User: A glutamate in one of the target's loops sits among side chains from both of my antibody's chains. The target is a transcriptional repressor from Eubacteriales, possibly just one domain of it.

Target sequence: MKAQYQTRQRSELLDFLKEHTGVHFTAAEIQKRLKDTGTSIGTATIYRQLEKLIDEGSVLKYVNGPGTSACFEYLPPEKQEVPEEEFHCKCARCGRLLHIECKELVEIGNHLLEHHHFLMDPRRTVFYGLCDDCQKKTNM

Starting Fv: VH: QVQLVQSGAEVKKPGASVKVSCKASGYTFTGHTMNWVRQAPGQGLEWMGDIRRGDGDTQYDKKFQGRVTMTRDTSISTAYMELSRLRSDDTAVYYCARLDSGIPPVQNFDVWGQGTTVTVSS VL: DIQMTQSPSFLSASVGDRVTITCRASQGINIYLAWYQQKPEKAPKRLIYAALILESGVPSRFSGSGSGTEFTLTISSLQPEDFATYYCQQSRSKPRTFGQGTKLEIK

Here is the predicted structure of the unmutated complex.
Amino acid sequence: MKAQYQTRQRSELLDFLKEHTGVHFTAAEIQKRLKDTGTSIGTATIYRQLEKLIDEGSVLKYVNGPGTSACFEYLPPEKQEVPEEEFHCKCARCGRLLHIECKELVEIGNHLLEHHHFLMDPRRTVFYGLCDDCQKKTNM
Amino acid sequence: QVQLVQSGAEVKKPGASVKVSCKASGYTFTGHTMNWVRQAPGQGLEWMGDIRRGDGDTQYDKKFQGRVTMTRDTSISTAYMELSRLRSDDTAVYYCARLDSGIPPVQNFDVWGQGTTVTVSS
Amino acid sequence: DIQMTQSPSFLSASVGDRVTITCRASQGINIYLAWYQQKPEKAPKRLIYAALILESGVPSRFSGSGSGTEFTLTISSLQPEDFATYYCQQSRSKPRTFGQGTKLEIK
């Protein structure tokens, strides 16, 4: 019973994340969205299940800055176990996350390794700025 | 103390099958993809395929597609590789190798089993 | 598939020599290259990952360089324990592929 119950909760959480591939969620946002669809899962359980999914490589955790909750994203199988060459740009105003493929950013990562002896993790590197839509809203 | 311990040497006749086991210890078994690599006598290393962490899905090199089956039993932290319809040129040492899933991920093999010698006598 | 070509296949050298082994990829692999050392009747051991980074416990006389398609492994002053076979391996894509190996022997 316990193993079957955990499998159902894991499956429901994973299905939700799969339906929103490419979107970051906090644990609170996941809990709210699941509750809105009729699935009630406690916060401690959500964190426990997310930790298992992270350990298994199906979910990525992002730390977005001081004083903010971590975000979680489903990693589809085709992106598992290949090097990550996409970068993340996050709009500081609206929170939109952009997935950017950029050869020049890859070259910057190589430079950091060769000249500064630092291996960059593209999946955990986030550039903060302002998206095009928020730039156009020139509301000074 | 991460360790991969493989089953013992096997002698087989052409046309038979062999199943090699690889028992993992010292880490979360489902947190790392397991790979299988073989080495014929006096030859280089050849990747055969893998079984993915988490869901256990498999990918095989096309050379072995249809002859190889990779499985695992997560309750005993053990991976298996079975090769069927053996030929004399399947004589090799077979290795299990753990995919490095560290941060940042580098996607190559950080821990290897000791190897299992399979001899196929013609 | 990405082919990996090592050179030389065989190298004879003396203790104290500087040795360079090269590895070429048929397509760009960025920095996703590892070097393995294999001694007779032993499993391979990772020496270098991400083209440049030494594995913990590997002596500083080993170094890796390169990115893209051309890579080198250098041993600055050979020691008796360095006589082994060396393999490069790309980890950019599947299937994972290895160079054919470089056997380093005592002159």
């Amino acid at each position: 019973m316990k193993a079957q119950y955990q499998t159902r909760q894991r499956s429901e959480l994973l299905d939700f994340l799969k339906e929103h591939t490419g979107v970051h969620f906090t644990a609170a946002e996941i809990q709210k969205r699941l509750k809105d669809t009729g699935t009630s899962i406690g916060t401690a359980t959500i964190y426990r299940q997310l930790e298992k999914l992270i350990d298994e490589g199906s979910v990525l955790k992002y730390v977005n800055g001081p004083g903010t909750s971590a975000c979680f994203e489903y990693l589809p199988p085709e992106k598992q176990e290949v090097p990550e060459e996409e970068f993340h740009c996050k709009c500081a105003r609206c929170g939109r996350l952009l997935h950017i493929e950029c050869k020049e950013l890859v070259e910057i990562g190589n430079h950091l390794l060769e000249h500064h002896h630092f291996l960059m993790d593209p999946r955990r590197t986030v550039f903060y700025g302002l998206c095009d839509d928020c730039q156009k809203k020139t509301n000074m | 103390q991460v360790q991969l311990v493989q089953s013992g040497a096997e002698v087989k006749k052409p046309g038979a099958s062999v199943k090699v086991s690889c028992k993992a210890s010292g880490y979360t078994f489902t947190g790392h993809t397991m790979n299988w690599v073989r080495q014929a006598p006096g030859q280089g290393l050849e990747w055969m395929g893998d079984i993915r962490r988490g869901d256990g899905d498999t990918q095989y090199d096309k050379k072995f597609q249809g002859r190889v089956t990779m499985t695992r039993d997560t309750s005993i932290s053990t991976a298996y590789m079975e090769l069927s319809r053996l030929r004399s040129d399947d004589t090799a040492v077979y290795y299990c190798a753990r995919l490095d899933s560290g941060i940042p991920p580098v996607q190559n093999f950080d821990v290897w089993g000791q190897g299992t010698t399979v001899t196929v006598s013609s | 598939d990405i082919q990996m070509t090592q050179s030389p296949s065989f190298l004879s050298a003396s203790v104290g020599d500087r040795v360079t082994i090269t590895c070429r990829a048929s397509q760009g692999i960025n920095i996703y290259l590892a070097w393995y050392q294999q001694k007779p009747e032993k499993a391979p051991k990772r020496l270098i990952y991400a083209a440049l980074i030494l594995e913990s416990g590997v002596p500083s006389r080993f170094s890796g360089s390169g990115s893209g398609t051309e890579f080198t492994l250098t041993i600055s002053s050979l020691q008796p324990e360095d006589f082994a076979t060396y393999y490069c391996q790309q980890s950019r894509s599947k299937p994972r592929t290895f160079g054919q190996g470089t056997k380093l022997e005592i002159k």

How is this site organized?

Advisor: That glutamate is E81. Target residues take no prefix, while H: and L: mark the antibody's heavy and light chains, each numbered sequentially. H:T33 hydrogen-bonds to E81, H:L99 and H:Q107 lie against it, L:K94 forms a salt bridge with it, and L:R96 bonds to its backbone. The light chain also covers a helical patch around L113. All structures and binding effects here are computed estimates, untested by experiment.

User: What does H:R52L do?

Advisor: In CDR-H2, H:R52 rests against P77, Q80 and E81. With leucine, predicted binding is stronger, and this variant becomes the baseline.

Leucine keeps the P77 and Q80 contacts, while E81 changes partners: it gains a salt bridge with H:R53, loses the one with L:K94, and is no longer near the like-charged H:D50. A compact hydrophobic side chain probably suits the proline and leaves E81 room to pair more favorably.

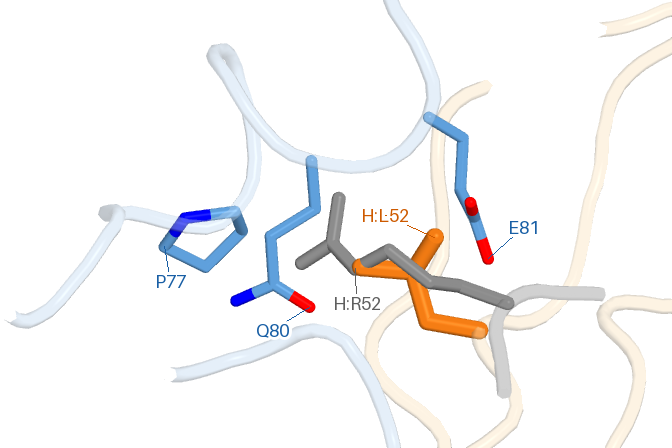
H:R52L beside P77, Q80 and E81, with the old side chain gray, the new one orange and target residues blue. The close-ups each come from a single predicted structure, whose polar contacts are dashed; the text goes by what most predictions agree on, which may be fewer bonds.

User: How about L:N30S?

Advisor: This CDR-L1 asparagine hydrogen-bonds to E85 and N110. Predicted binding is about the same with serine, so the baseline stays. The shorter side chain only grazes E85, V106 and N110, suggesting that those two bonds add little, perhaps because water can replace them.

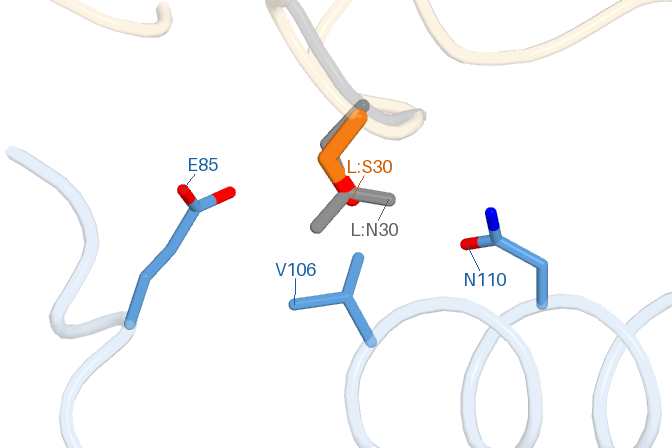
L:N30S with target residues E85, V106 and N110.

User: And H:P104A in CDR-H3?

Advisor: The proline lies against L119 and D121. The mutation leaves predicted binding essentially unchanged and is not kept.

Alanine touches P83 instead, in a shifted pose. CDR-H2 gains contacts with L14, K18 and Y74, while L:I31 and L:L52 leave L113 and H:Q107 leaves P83. These gains and losses may cancel.

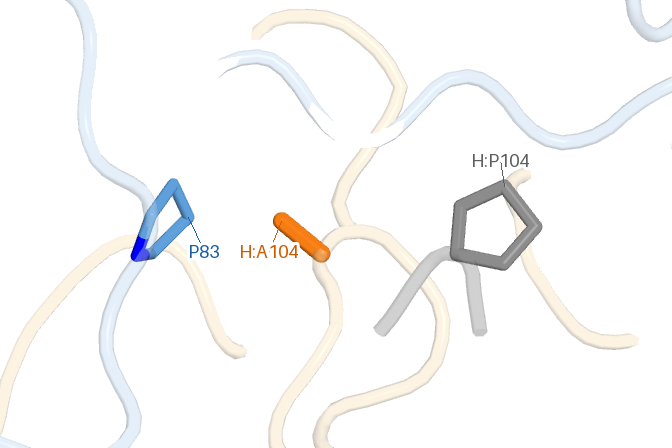
H:P104A near P83, with the old binder superimposed on the new pose.

User: What happens with L:K94W?

Advisor: In the baseline, this CDR-L3 lysine hydrogen-bonds to the Q80 backbone and touches V82. Predicted binding is weaker with tryptophan, so lysine stays.

Tryptophan sits against Q80, and their backbones share a hydrogen bond, but the V82 contact disappears, as does that between L:R92 and E85. A bulky, neutral ring may fit this acidic loop less well than a flexible, positive side chain.

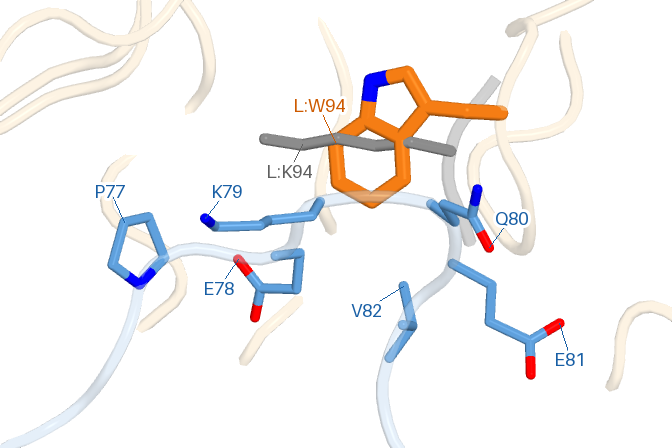
L:K94W alongside the target stretch from P77 to V82.

User: Does L:Y32F change anything?

Advisor: L:Y32, in CDR-L1, leans on P83. Removing its hydroxyl makes no appreciable difference to predicted binding, and the baseline keeps tyrosine. Phenylalanine meets P83 too, so the contact probably depends on the aromatic ring, a common partner for proline.

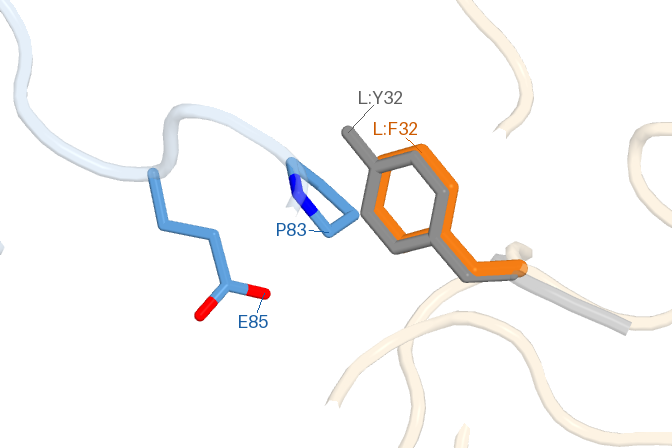
L:Y32F next to P83 and E85.

User: What about H:T33H?

Advisor: This CDR-H1 threonine sits against E81 and hydrogen-bonds to it. Histidine makes predicted binding far weaker and is dropped.

It still touches E81, but without the hydrogen bond. The H:R53 salt bridge to E81 also goes, along with CDR-H2 contacts to P77 and Q80, while E81 pairs with L:K94 again and touches H:L52. The larger ring seems to disrupt the arrangement around the glutamate.

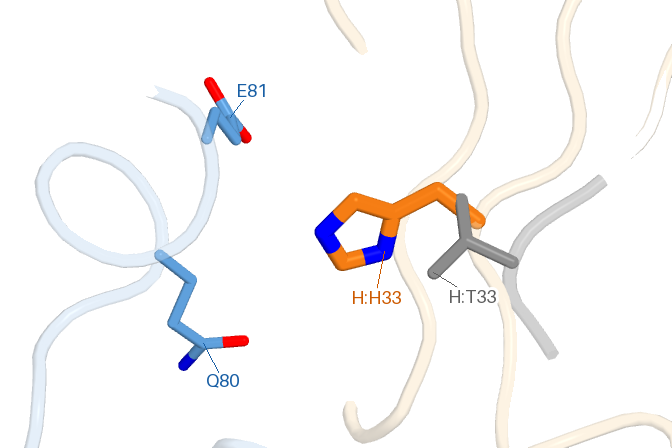
H:T33H with Q80 and E81.

User: How does L:K94R fare?

Advisor: The mutation replaces the lysine that bonds to the Q80 backbone and contacts V82. Predicted binding comes out stronger, so L:K94R joins H:R52L in the baseline.

Arginine preserves both interactions and adds a hydrogen bond to the E78 backbone. Its branched, charged tip can probably span two carbonyls, which would explain an advantage over both lysine and tryptophan. CDR-H3 contacts also rearrange and L:I31 leaves L113, so the added bond may not be the whole explanation.

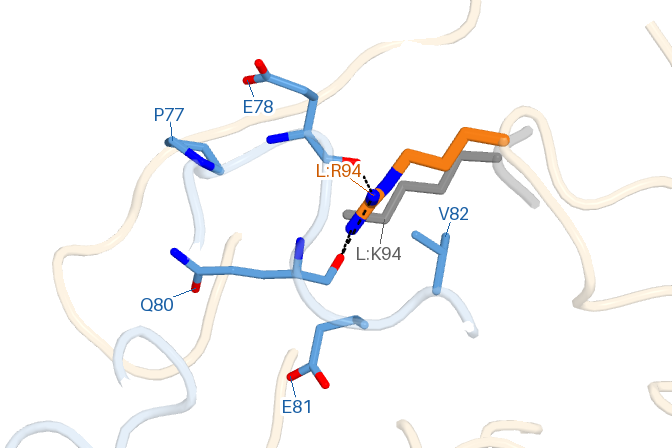
L:K94R among P77, E78, Q80, E81 and V82.

User: What is the effect of H:Q107Y?

Advisor: In the current baseline, this CDR-H3 glutamine touches E81 and hydrogen-bonds to it. Tyrosine gives stronger predicted binding and is carried forward.

It lies along E81, V82 and P83, exchanging the bond to E81 for one to the V82 backbone. Elsewhere, CDR-H3 contacts shift again, L:I31 regains L113, and the framework residue L:S67 meets N110. The likely benefit is that the broad ring covers more of the loop while the residue still makes a hydrogen bond.

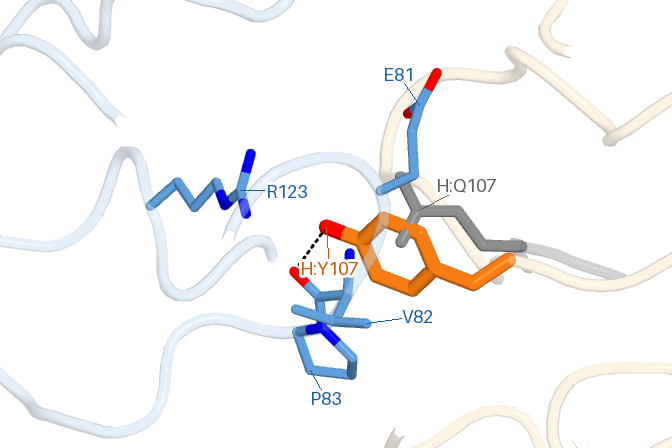
H:Q107Y with E81, V82, P83 and R123.

User: And H:I103N, in the same CDR?

Advisor: The isoleucine only brushes D121 and R124. Predicted binding holds level, so the baseline is unchanged. Asparagine is just as marginal a contact for both, and probably sits too far out for its polarity to matter.

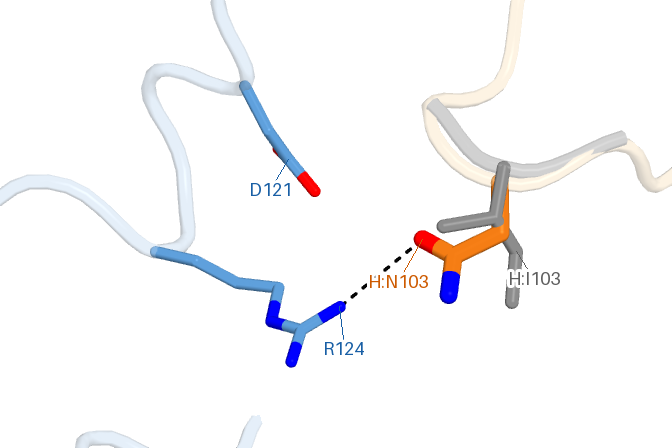
H:I103N near D121 and R124.

User: What comes of H:R53Q?

Advisor: This CDR-H2 arginine links two parts of the target, touching E56 and bonding to its backbone while forming a salt bridge with E81. The variant has weaker predicted binding, and arginine stays.

Glutamine retains the E56 interactions and even hydrogen-bonds to E81. Since the partners are the same, the missing positive charge is the likely cost.

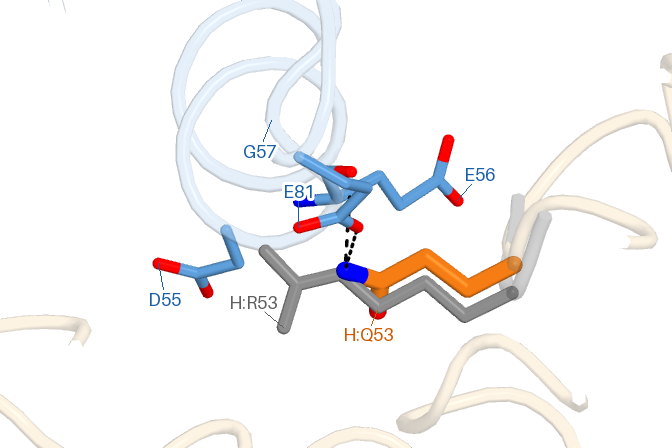
H:R53Q with target residues D55, E56, G57 and E81.

User: How about L:S93V?

Advisor: L:S93, in CDR-L3, makes only glancing contact with V82. Predicted binding is much the same with valine, which is not adopted. It hardly reaches V82 either, so its extra hydrophobic surface apparently goes unused.

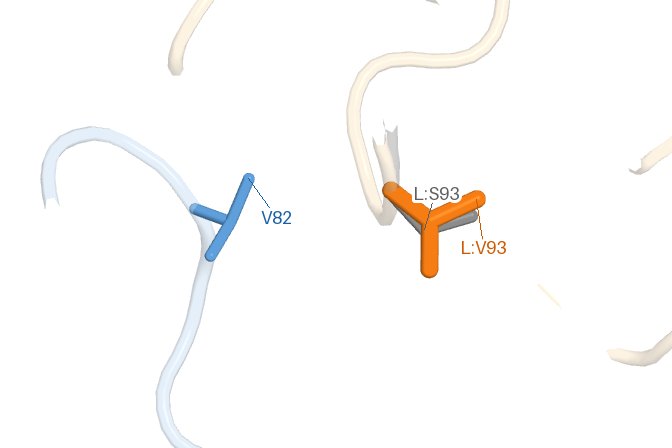
L:S93V beside V82.

User: What does H:D57S do?

Advisor: This CDR-H2 aspartate rests on P77. There is no real change in predicted binding, and the baseline stands.

Serine also contacts P77. Nearby, H:D55 loses its salt bridge with R10 but escapes the like charge of E56, two changes that may offset each other.

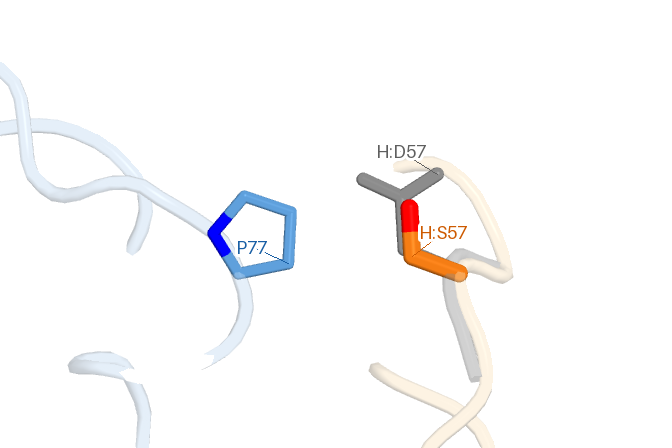
H:D57S next to P77.

User: And L:I31L?

Advisor: In CDR-L1, L:I31 lies against the helical residues N110 and L113. Leucine leaves predicted binding about where it is, so isoleucine remains.

Both contacts persist, suggesting that the patch accepts either hydrophobic shape. L:N30 gains a hydrogen bond to N110 with no evident benefit, consistent with the L:N30S result.

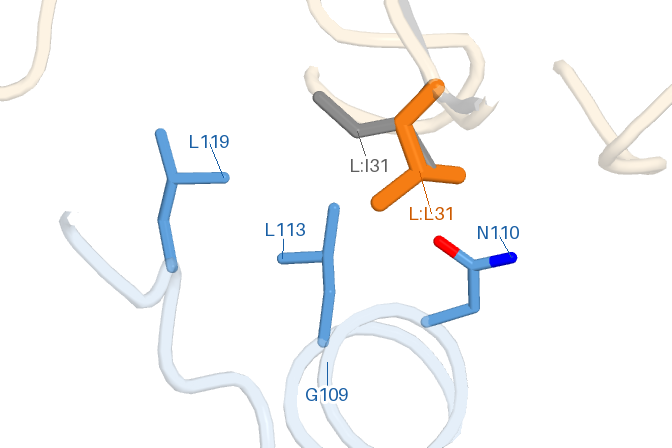
L:I31L with G109, N110, L113 and L119.

User: What happens with H:D57N?

Advisor: The aspartate's contact is again P77. Predicted binding is similar with asparagine, and the mutation is not retained.

Like serine, asparagine keeps that contact, while H:D55 loses both its attraction to R10 and its repulsion from E56. Together, the two variants suggest that charge at this position brings no net advantage.

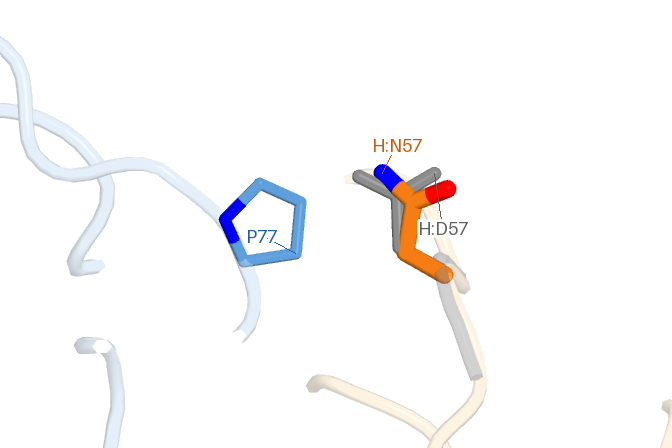
H:D57N next to P77.

User: Which design comes out best overall?

Advisor: H:R52L + L:K94R + H:Q107Y does. Its predicted binding is far stronger than the starting design's, though confidence in the modeled interface is moderate.

Final Fv: VH: QVQLVQSGAEVKKPGASVKVSCKASGYTFTGHTMNWVRQAPGQGLEWMGDILRGDGDTQYDKKFQGRVTMTRDTSISTAYMELSRLRSDDTAVYYCARLDSGIPPVYNFDVWGQGTTVTVSS VL: DIQMTQSPSFLSASVGDRVTITCRASQGINIYLAWYQQKPEKAPKRLIYAALILESGVPSRFSGSGSGTEFTLTISSLQPEDFATYYCQQSRSRPRTFGQGTKLEIK

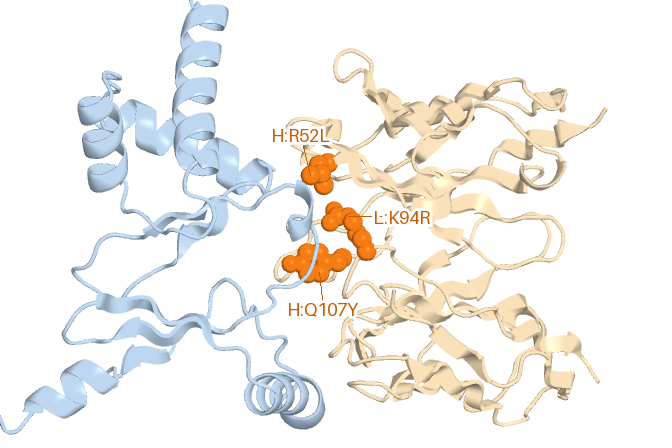
The whole final complex, with the target pale blue, the binder pale orange and side chains that differ from the start as orange spheres.

User: So what does this target want from a binder?

Advisor: The predictions favor a close fit around E81 and the stretch from P77 to P83. That means a small hydrogen-bonding side chain at H:T33, a positive charge at H:R53, and a compact hydrophobic one at H:L52 against P77. They also favor side chains that reach the target's backbone, with L:R94 bonding to E78 and Q80, and the aromatic H:Y107 bonding to V82 while covering its neighbors.

The periphery appears more tolerant, including the CDR-L1 positions facing N110, at least for the mutations tried. The changes to avoid, according to the predictions, are a bulky ring in place of L:R94, loss of the charge on H:R53 and, above all, crowding E81 with a larger residue such as histidine in place of H:T33.